A binder for this site on UPF0311 protein BJ968_000035, from Actinomycetes, has to cover a chemically mixed surface. Leucine, isoleucine, proline and glycine lie close to acidic, basic and hydroxyl-bearing side chains, spread over a helix, several strands and their loops. All structures and binding changes described here come from a computational model, and none is measured.

Target sequence: MNLEEAFRLTIDIVPPVEIGDTPLGRRSLIGASGGTIVGERLNGTLNPGGGDWMLSTADGYSRPDVRHTLTTHDGAVVYFHGGGLIEMNEATLAAIGGQRPSDFGDAYIRLSLTLESGDSRYAWVNESLFVAEGRLLAGPRIEYVVHRLA

Starting minibinder, 79 residues: SPGVEAARRDLFRALKDFLLDPESEENVRGYKKAFFDPNVKEGPKKLSEEELAELREIAAKDPWAKYFLNLTLYTIANK

Modelled complex:
């Protein structure tokens, strides 16, 4: 099994809506004002209405629950749904608080993703599983480098 | 005890300094020391209501600072 870089996803994140402390953990909705997808076989922009219904726990980890749609440069629509793990260490929290960048090695930030499209030009996304690593950028933005499990 | 009071004041000062100037490398170091110091993980790290109110007021003008503060306090079990 190999990892092949498939695309990069950059999300312009907006200040969270904090649901707060629930019996399951601390819940937040992290919305997006936009974003871009750039790759050899997938290029486009994020549509409105997506976000991350993230759950944070006191052990210093958060679990994303990300749902977005994108419109490709040639007019197809792709849905993606991801879950994963974010290490909320000093680098991640300082990046949030100072809106400063982190790097891929500074914290464990990983997603697993599934993609779906009804457009035959993008049928290959239905036939693959994806994993990603992430970092925070100024703006703030989050960048995921998405790999296909080959 | 005096050691516990000093630790609480150091945590408050580190959080306040970082919230006021998160671009300062000194303030980032102070925040890291306060967050990850094993002696800061003990139960007596609860900030006073007055200290929490001051930190929240500083953070209130920036929703990212507010989120940072809430998540940081949750992580160090300041409940």
């Amino acid at each position: 099994m190999n990892l092949e870089e498939a695309f990069r996803l950059t999300i312009d994140i907006v200040p969270p809506v904090e649901i707060g402390d629930t019996p399951l953990g601390r819940r937040s909705l992290i919305g997006a004002s936009g974003g871009t997808i750039v790759g050899e076989r997938l290029n486009g922009t994020l549509n409105p209405g997506g976000g991350d219904w993230m759950l944070s726990t006191a052990d210093g980890y958060s679990r994303p629950d990300v749902r977005h749609t994108l419109t490709t440069h040639d007019g197809a629509v792709v849905y993606f749904h991801g879950g994963g793990l974010i290490e909320m260490n000093e680098a991640t929290l300082a990046a949030i608080g100072g809106q400063r960048p982190s790097d891929f090695g500074d914290a464990y930030i990983r997603l697993s993703l599934t993609l779906e499209s009804g457009d035959s030009r993008y049928a290959w996304v239905n036939e693959s599983l994806f994993v990603a690593e992430g970092r925070l950028l100024a703006g703030p933005r989050i960048e995921y480098v998405v790999h296909r499990l080959a | 005890s005096p050691g516990v009071e000093a630790a609480r004041r150091d945590l408050f000062r580190a959080l306040k300094d970082f919230l006021l100037d998160p671009e300062s490398e000194e303030n980032v170091r102070g925040y890291k020391k306060a967050f990850f110091d094993p002696n800061v993980k003990e139960g007596p790290k609860k900030l006073s209501e007055e200290e929490l109110a001051e930190l929240r007021e500083i953070a209130a003008k920036d929703p990212w600072a507010k989120y940072f503060l809430n998540l940081t306090l949750y992580t160090i079990a300041n409940k």

The binder initially meets the target's helix around Glu90 to Gly97 largely through its own helices 1 and 2, while its helix 5 extends from there across the target's strands and loops. Each step mutates the parent sequence, meaning the best design so far.

## Step 1: E23Y and K66V

Computationally, the binder carrying E23Y and K66V binds less well than the parent sequence. In a binder loop, Glu23 grazes target Arg100, and tyrosine remains similarly peripheral. In helix 5, valine gives up the marginal contact of Lys66 with target Glu18, and binder Trp64 also loses target Gln99. Removing charges near oppositely charged residues may be the cost, but the mutations cannot be separated, and neither is kept.

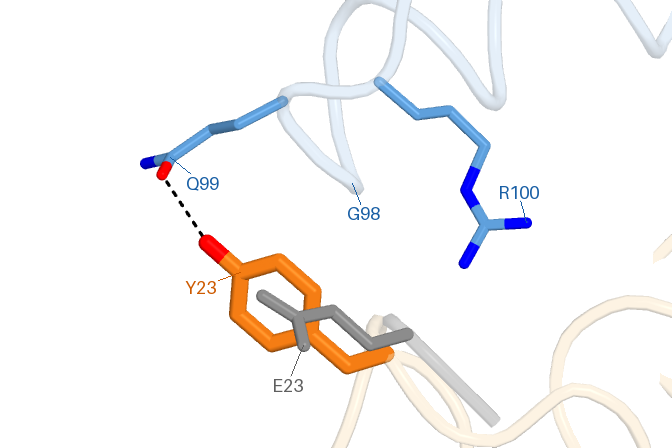
E23Y beside target Gly98, Gln99 and Arg100, with the old side chain in gray, the new one in orange and target residues in blue. Dashes in these pictures mark polar contacts in a single prediction; the text follows the consensus of the predictions, so the two can differ.

## Step 2: Y31F and L71E

In the presence of Y31F and L71E, predicted binding is enhanced. In helix 2, Tyr31 rests against target Glu90, whereas phenylalanine, lacking the hydroxyl, also reaches the nonpolar Leu93 and Ala94. In helix 5, Leu71 lies against target Leu93; glutamate instead forms a salt bridge with target Arg26, hydrogen-bonds to Ser56 and contacts Met88. Both new residues plausibly suit their surroundings better, though neither can be credited alone. The pair enters the parent sequence.

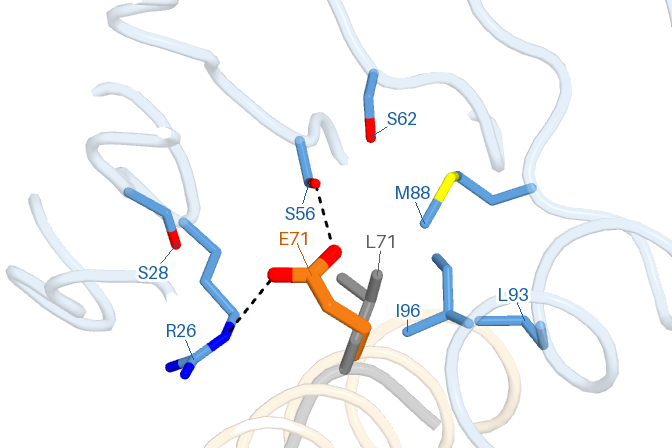
L71E among target residues including Arg26, Ser56, Met88 and Leu93.

## Step 3: P22Y and Y74Q

P22Y with Y74Q is predicted to weaken binding greatly. Binder loop residue 22 trades a backbone hydrogen bond to target Arg100 for contact with Gly97 and Gly98. In helix 5, Tyr74 lies across target Asp21, Arg26, Ser56 and Thr57. Glutamine loses Asp21 but hydrogen-bonds to Arg26 and the backbone of Ser56 and Thr57. These bonds apparently fail to offset the lost ring, the altered loop or both, and the parent sequence stands.

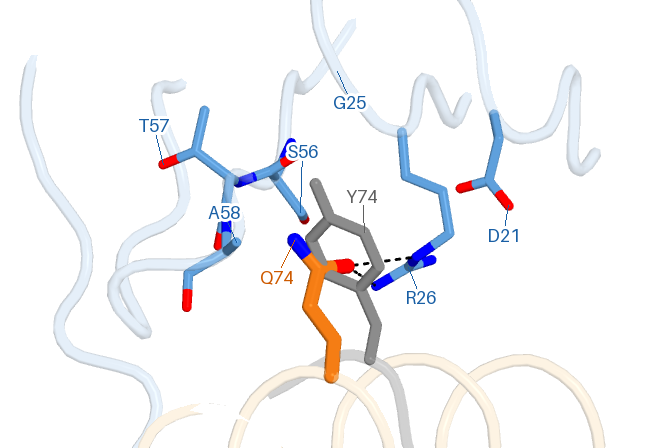
Y74Q near target Asp21, Arg26, Ser56, Thr57 and Ala58.

## Step 4: F31H and F36Y

Two mutations in binder helix 2, F31H and F36Y, weaken modelled binding. Both positions stay against target Glu90 and add hydrogen bonds to it, the tyrosine through that residue's backbone. However, His31 lacks the contacts of Phe31 with target Leu93 and Ala94. Exchanging nonpolar packing for polar bonds that compete with water may explain the decline. Neither mutation is retained.

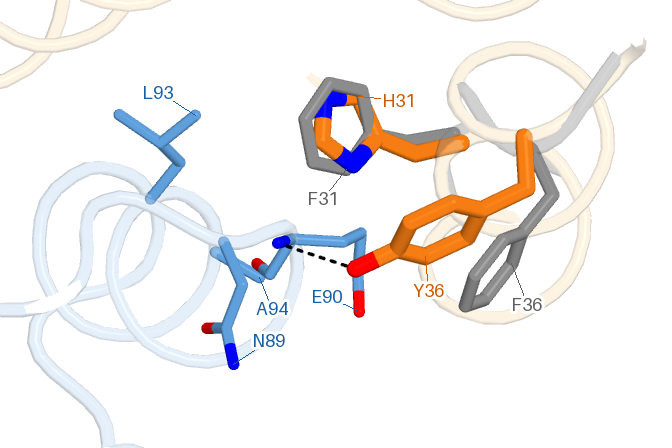
F31H and F36Y beside target Asn89, Glu90, Leu93 and Ala94.

## Step 5: P22V

The binder receives P22V, and the predicted outcome is a large decline. The loop loses its backbone hydrogen bond to target Arg100, and valine only brushes Gln99. Other contacts shift as well: binder Phe18 leaves target Gly97, and binder Phe31 leaves target Ala94. A β-branched residue may favor a loop shape that seats the neighboring helices poorly. Proline stays.

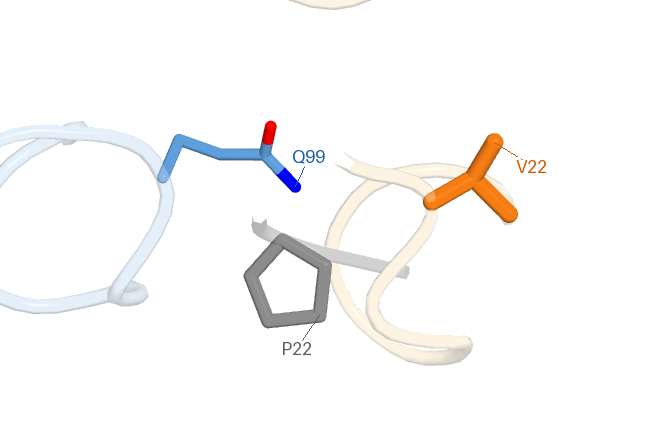
P22V near target Gln99, with the old binder laid onto the new pose.

## Step 6: F36M

With F36M, the complex is expected to form more readily. Both the old and new side chains in helix 2 rest against target Glu90, while binder Phe31 loses its contact with that residue. Flexible methionine may fit there more easily than a rigid ring, but the contacts do not explain the gain. F36M joins Y31F and L71E in the parent sequence.

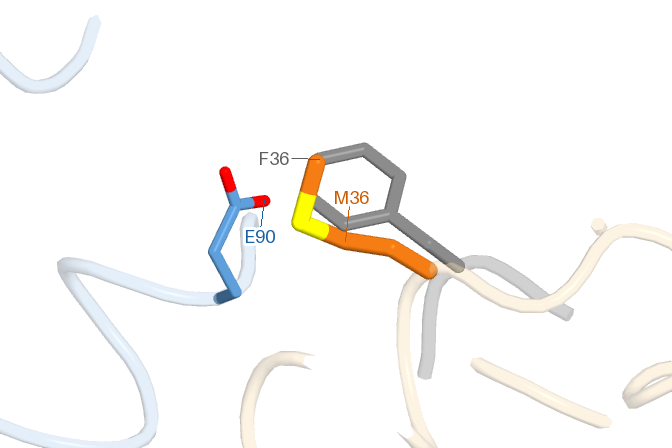
F36M beside target Glu90.

## Step 7: F31N and D62E

Computationally, the binder carrying F31N and D62E binds far less well than the parent sequence. In the parent, Phe31 covers target Leu93 and Ala94, and loop residue Asp62 only skims target Gln99. The variant cannot be placed reliably on the target, so its contacts are unknown. Replacing a nonpolar ring with a small amide is a plausible cause, although D62E may contribute. Both are discarded.

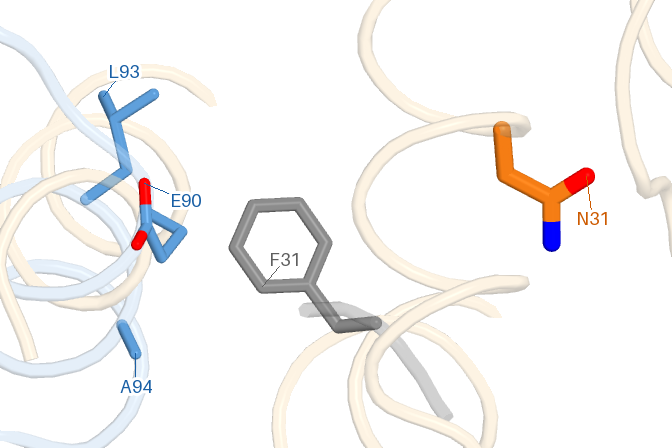
F31N near target Glu90, Leu93 and Ala94, with the variant laid onto the earlier design's pose.

## Step 8: M36F and N70D

In the presence of M36F and N70D, modelled binding is diminished. Binder residue 36 still meets target Glu90, but the reversal undoes the previous gain. In helix 5, Asn70 hydrogen-bonds to target Glu18; aspartate puts a like charge beside that glutamate while gaining a salt bridge to target Arg26. The reversal, the repulsion or both could account for the result. The parent sequence is unchanged.

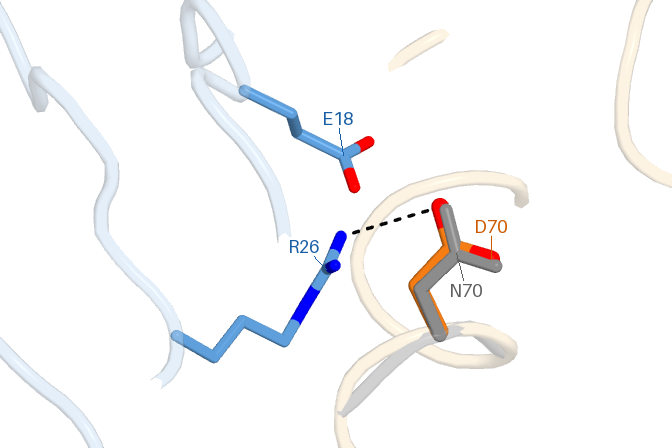
N70D with target Glu18 and Arg26.

## Step 9: N78L

N78L leaves predicted binding about the same. At the end of binder helix 5, asparagine and leucine both touch target Ala58. The more hydrophobic side chain finds no additional partner, which suggests a tolerant edge position. Asn78 is kept.

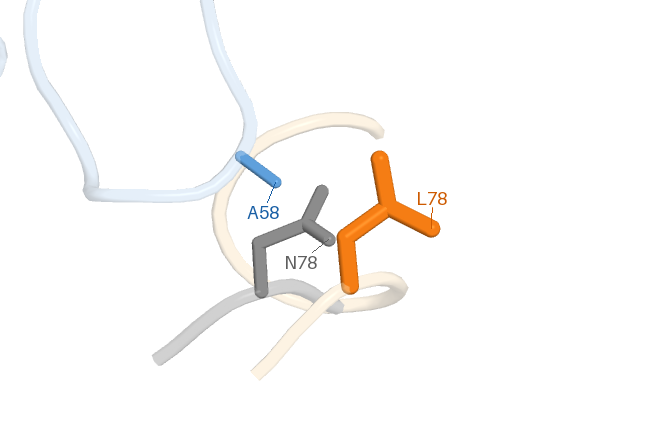
N78L beside target Ala58.

## Step 10: V28I

A conservative mutation in binder helix 2, V28I, leaves computed binding essentially as it is. Valine lies just within reach of target Ala94 and Arg100, and the larger isoleucine settles against Arg100. This added contact appears to be worth little, and the mutation is not carried forward.

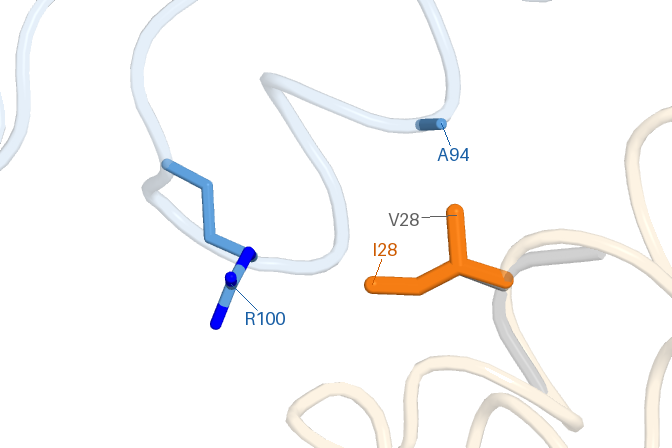
V28I near target Ala94 and Arg100.

## Step 11: F35E

The binder receives F35E, and the predicted outcome is a decline. In helix 2, Phe35 spans target Asn89, Glu90 and Leu93. Glutamate retains only Glu90, bringing negative charges together. Lost packing and repulsion probably both contribute, and Phe35 stays.

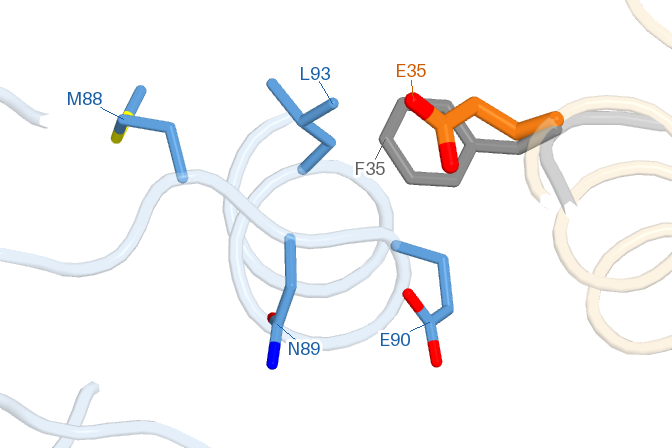
F35E beside target Met88, Asn89, Glu90 and Leu93.

## Step 12: F68L and Y74I

With F68L and Y74I, the complex is expected to form much less readily. In helix 5, Leu68 keeps the contacts of phenylalanine with target Leu93 and Gly97, while binder Ile74 loses target Asp21 and gains Ala58. Nearby, binder Glu71 loses its salt bridge to target Arg26, and binder Asn70 its hydrogen bond to target Glu18. One or both aromatic rings may help position these polar groups. Neither mutation is kept.

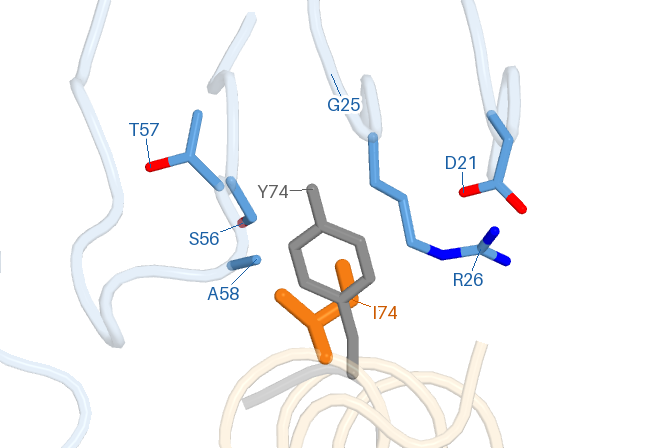
Y74I near target Asp21, Arg26, Ser56, Thr57 and Ala58.

## Step 13: E71G

Computationally, the binder carrying E71G compares unfavorably with the parent sequence. Glycine removes the salt bridge to target Arg26, the hydrogen bond to Ser56 and the contact with Met88. This supports a useful role for the glutamate, although glycine may also destabilize binder helix 5. Glu71 is retained.

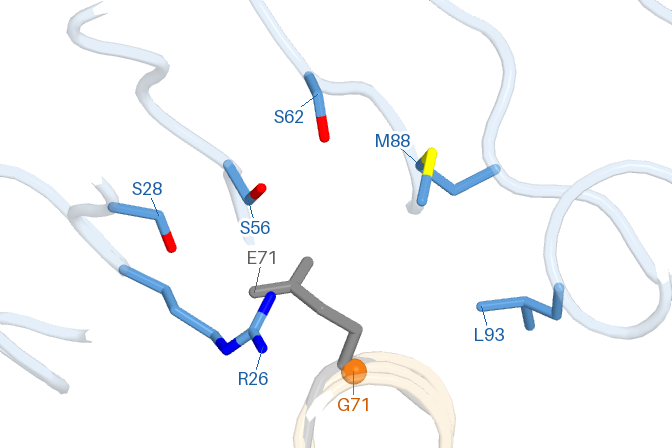
E71G among target residues including Arg26, Ser56, Met88 and Leu93.

## Step 14: K66M

In the presence of K66M, predicted binding appears unaffected. Lysine and methionine in binder helix 5 both make only glancing contact with target Glu18. The positive charge therefore seems dispensable, so its removal alone is unlikely to explain step 1. The parent sequence keeps Lys66.

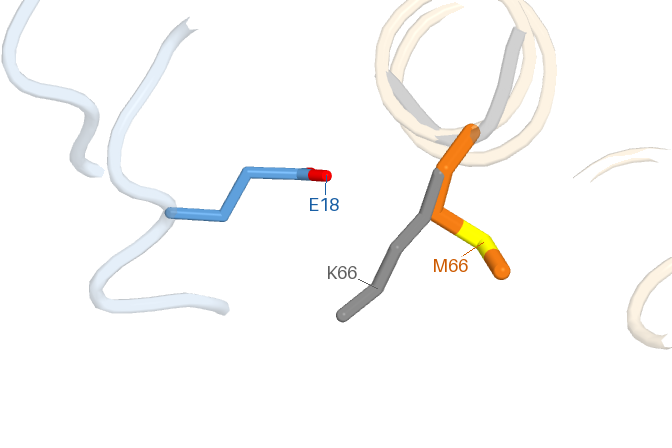
K66M near target Glu18.

## Step 15: F35Y

F35Y leaves modelled binding roughly unchanged. The ring in binder helix 2 still covers target Asn89, Glu90 and Leu93, and tyrosine adds a hydrogen bond to the backbone of target Met88. Together with F35E, this suggests that ring packing matters here, while the new bond may only repay the cost of taking a hydroxyl out of water. Phe35 remains.

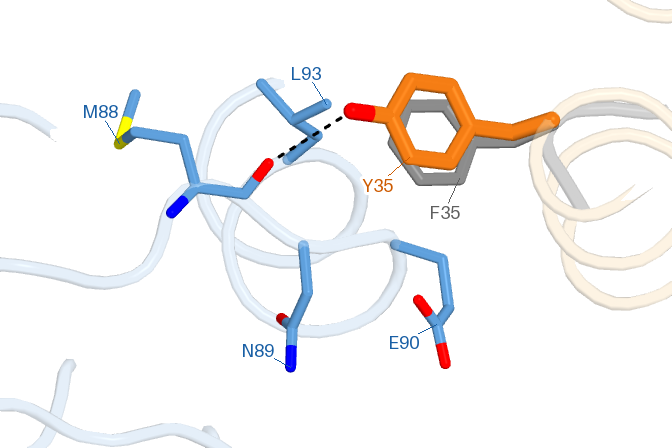
F35Y beside target Met88, Asn89, Glu90 and Leu93.

## Step 16: W64Q

A mutation near the start of binder helix 5, W64Q, sharply weakens predicted binding. Tryptophan lies against target Ile13, Val14, Pro15, Pro16, Gln99 and Pro140, whereas glutamine contacts only Gly97. A smaller, polar side chain probably cannot replace the broad indole on this largely nonpolar patch. Trp64 stays.

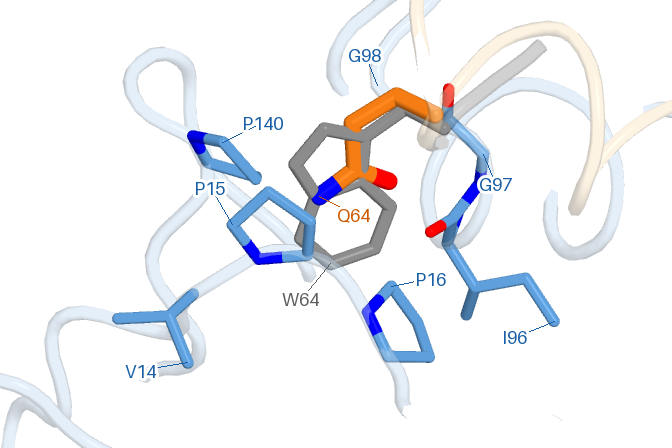
W64Q among target residues including Val14, Pro15, Pro16, Gly97 and Pro140.

## Step 17: P22H

The binder receives P22H, and the predicted outcome is essentially no change. In the current parent sequence, loop residue Pro22 only grazes target Gly97, Gly98 and Arg100. Histidine rests on target Gly98, hydrogen-bonds to its backbone and makes a backbone hydrogen bond to Arg100. These gains may be offset as binder Tyr67 loses target Ile30 and binder Tyr74 loses target Ser56. Proline is kept, though it is evidently not the only residue tolerated here.

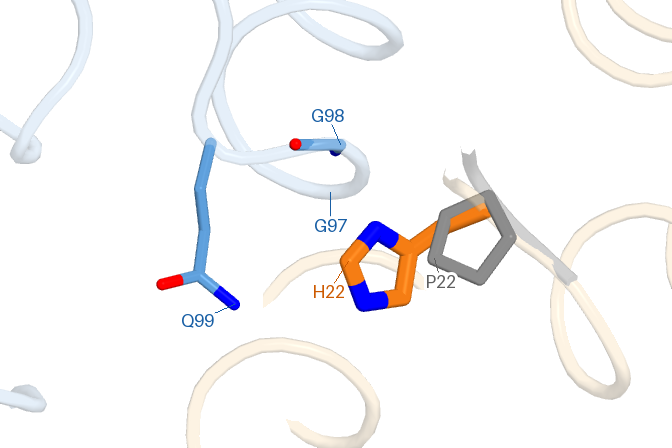
P22H near target Gly97, Gly98 and Gln99.

## The resulting design

The best design carries Y31F, F36M and L71E. It is predicted to bind far better than the starting design, and its interface is modelled with confidence.

Final sequence: SPGVEAARRDLFRALKDFLLDPESEENVRGFKKAFMDPNVKEGPKKLSEEELAELREIAAKDPWAKYFLNETLYTIANK

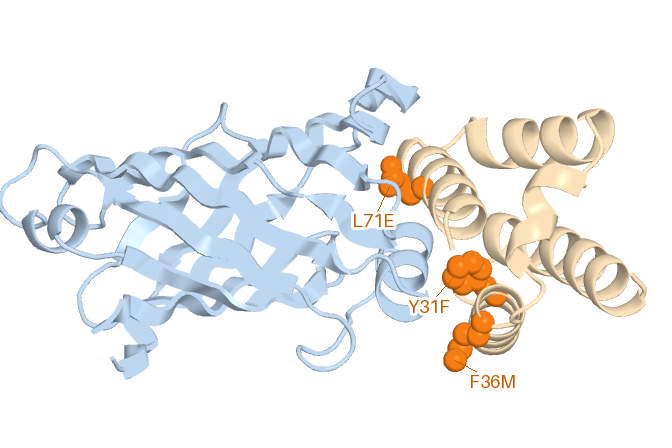
The whole final complex, with the target in pale blue, the binder in pale orange and the side chains changed by Y31F, F36M and L71E as orange spheres.

The predictions favor a binder that covers the target's nonpolar patches with aromatic side chains. The clearest cases are binder Trp64, on target Ile13 to Pro16 and Pro140, and phenylalanine or tyrosine at binder position 35, beside target Leu93. Binder Phe18, Phe31, Tyr67 and Phe68 extend this cover around the target's helix, and binder Tyr74 lies over its strands, although their individual contributions are not isolated. At binder position 36, methionine is preferred to phenylalanine.

Polar groups are favored where they have complementary partners: binder Glu71 with target Arg26 and Ser56 and, less certainly, binder Asn70 with target Glu18. Binder Glu25 pairs with target Arg100 but is untested. Binder positions 28, 66 and 78 tolerate the single substitutions tried.

The predictions argue against an acid at binder position 35 next to target Glu90, valine at binder position 22, glycine at 71, and smaller polar replacements for the interface rings. An added hydrogen bond alone is no assurance of better predicted binding on this target.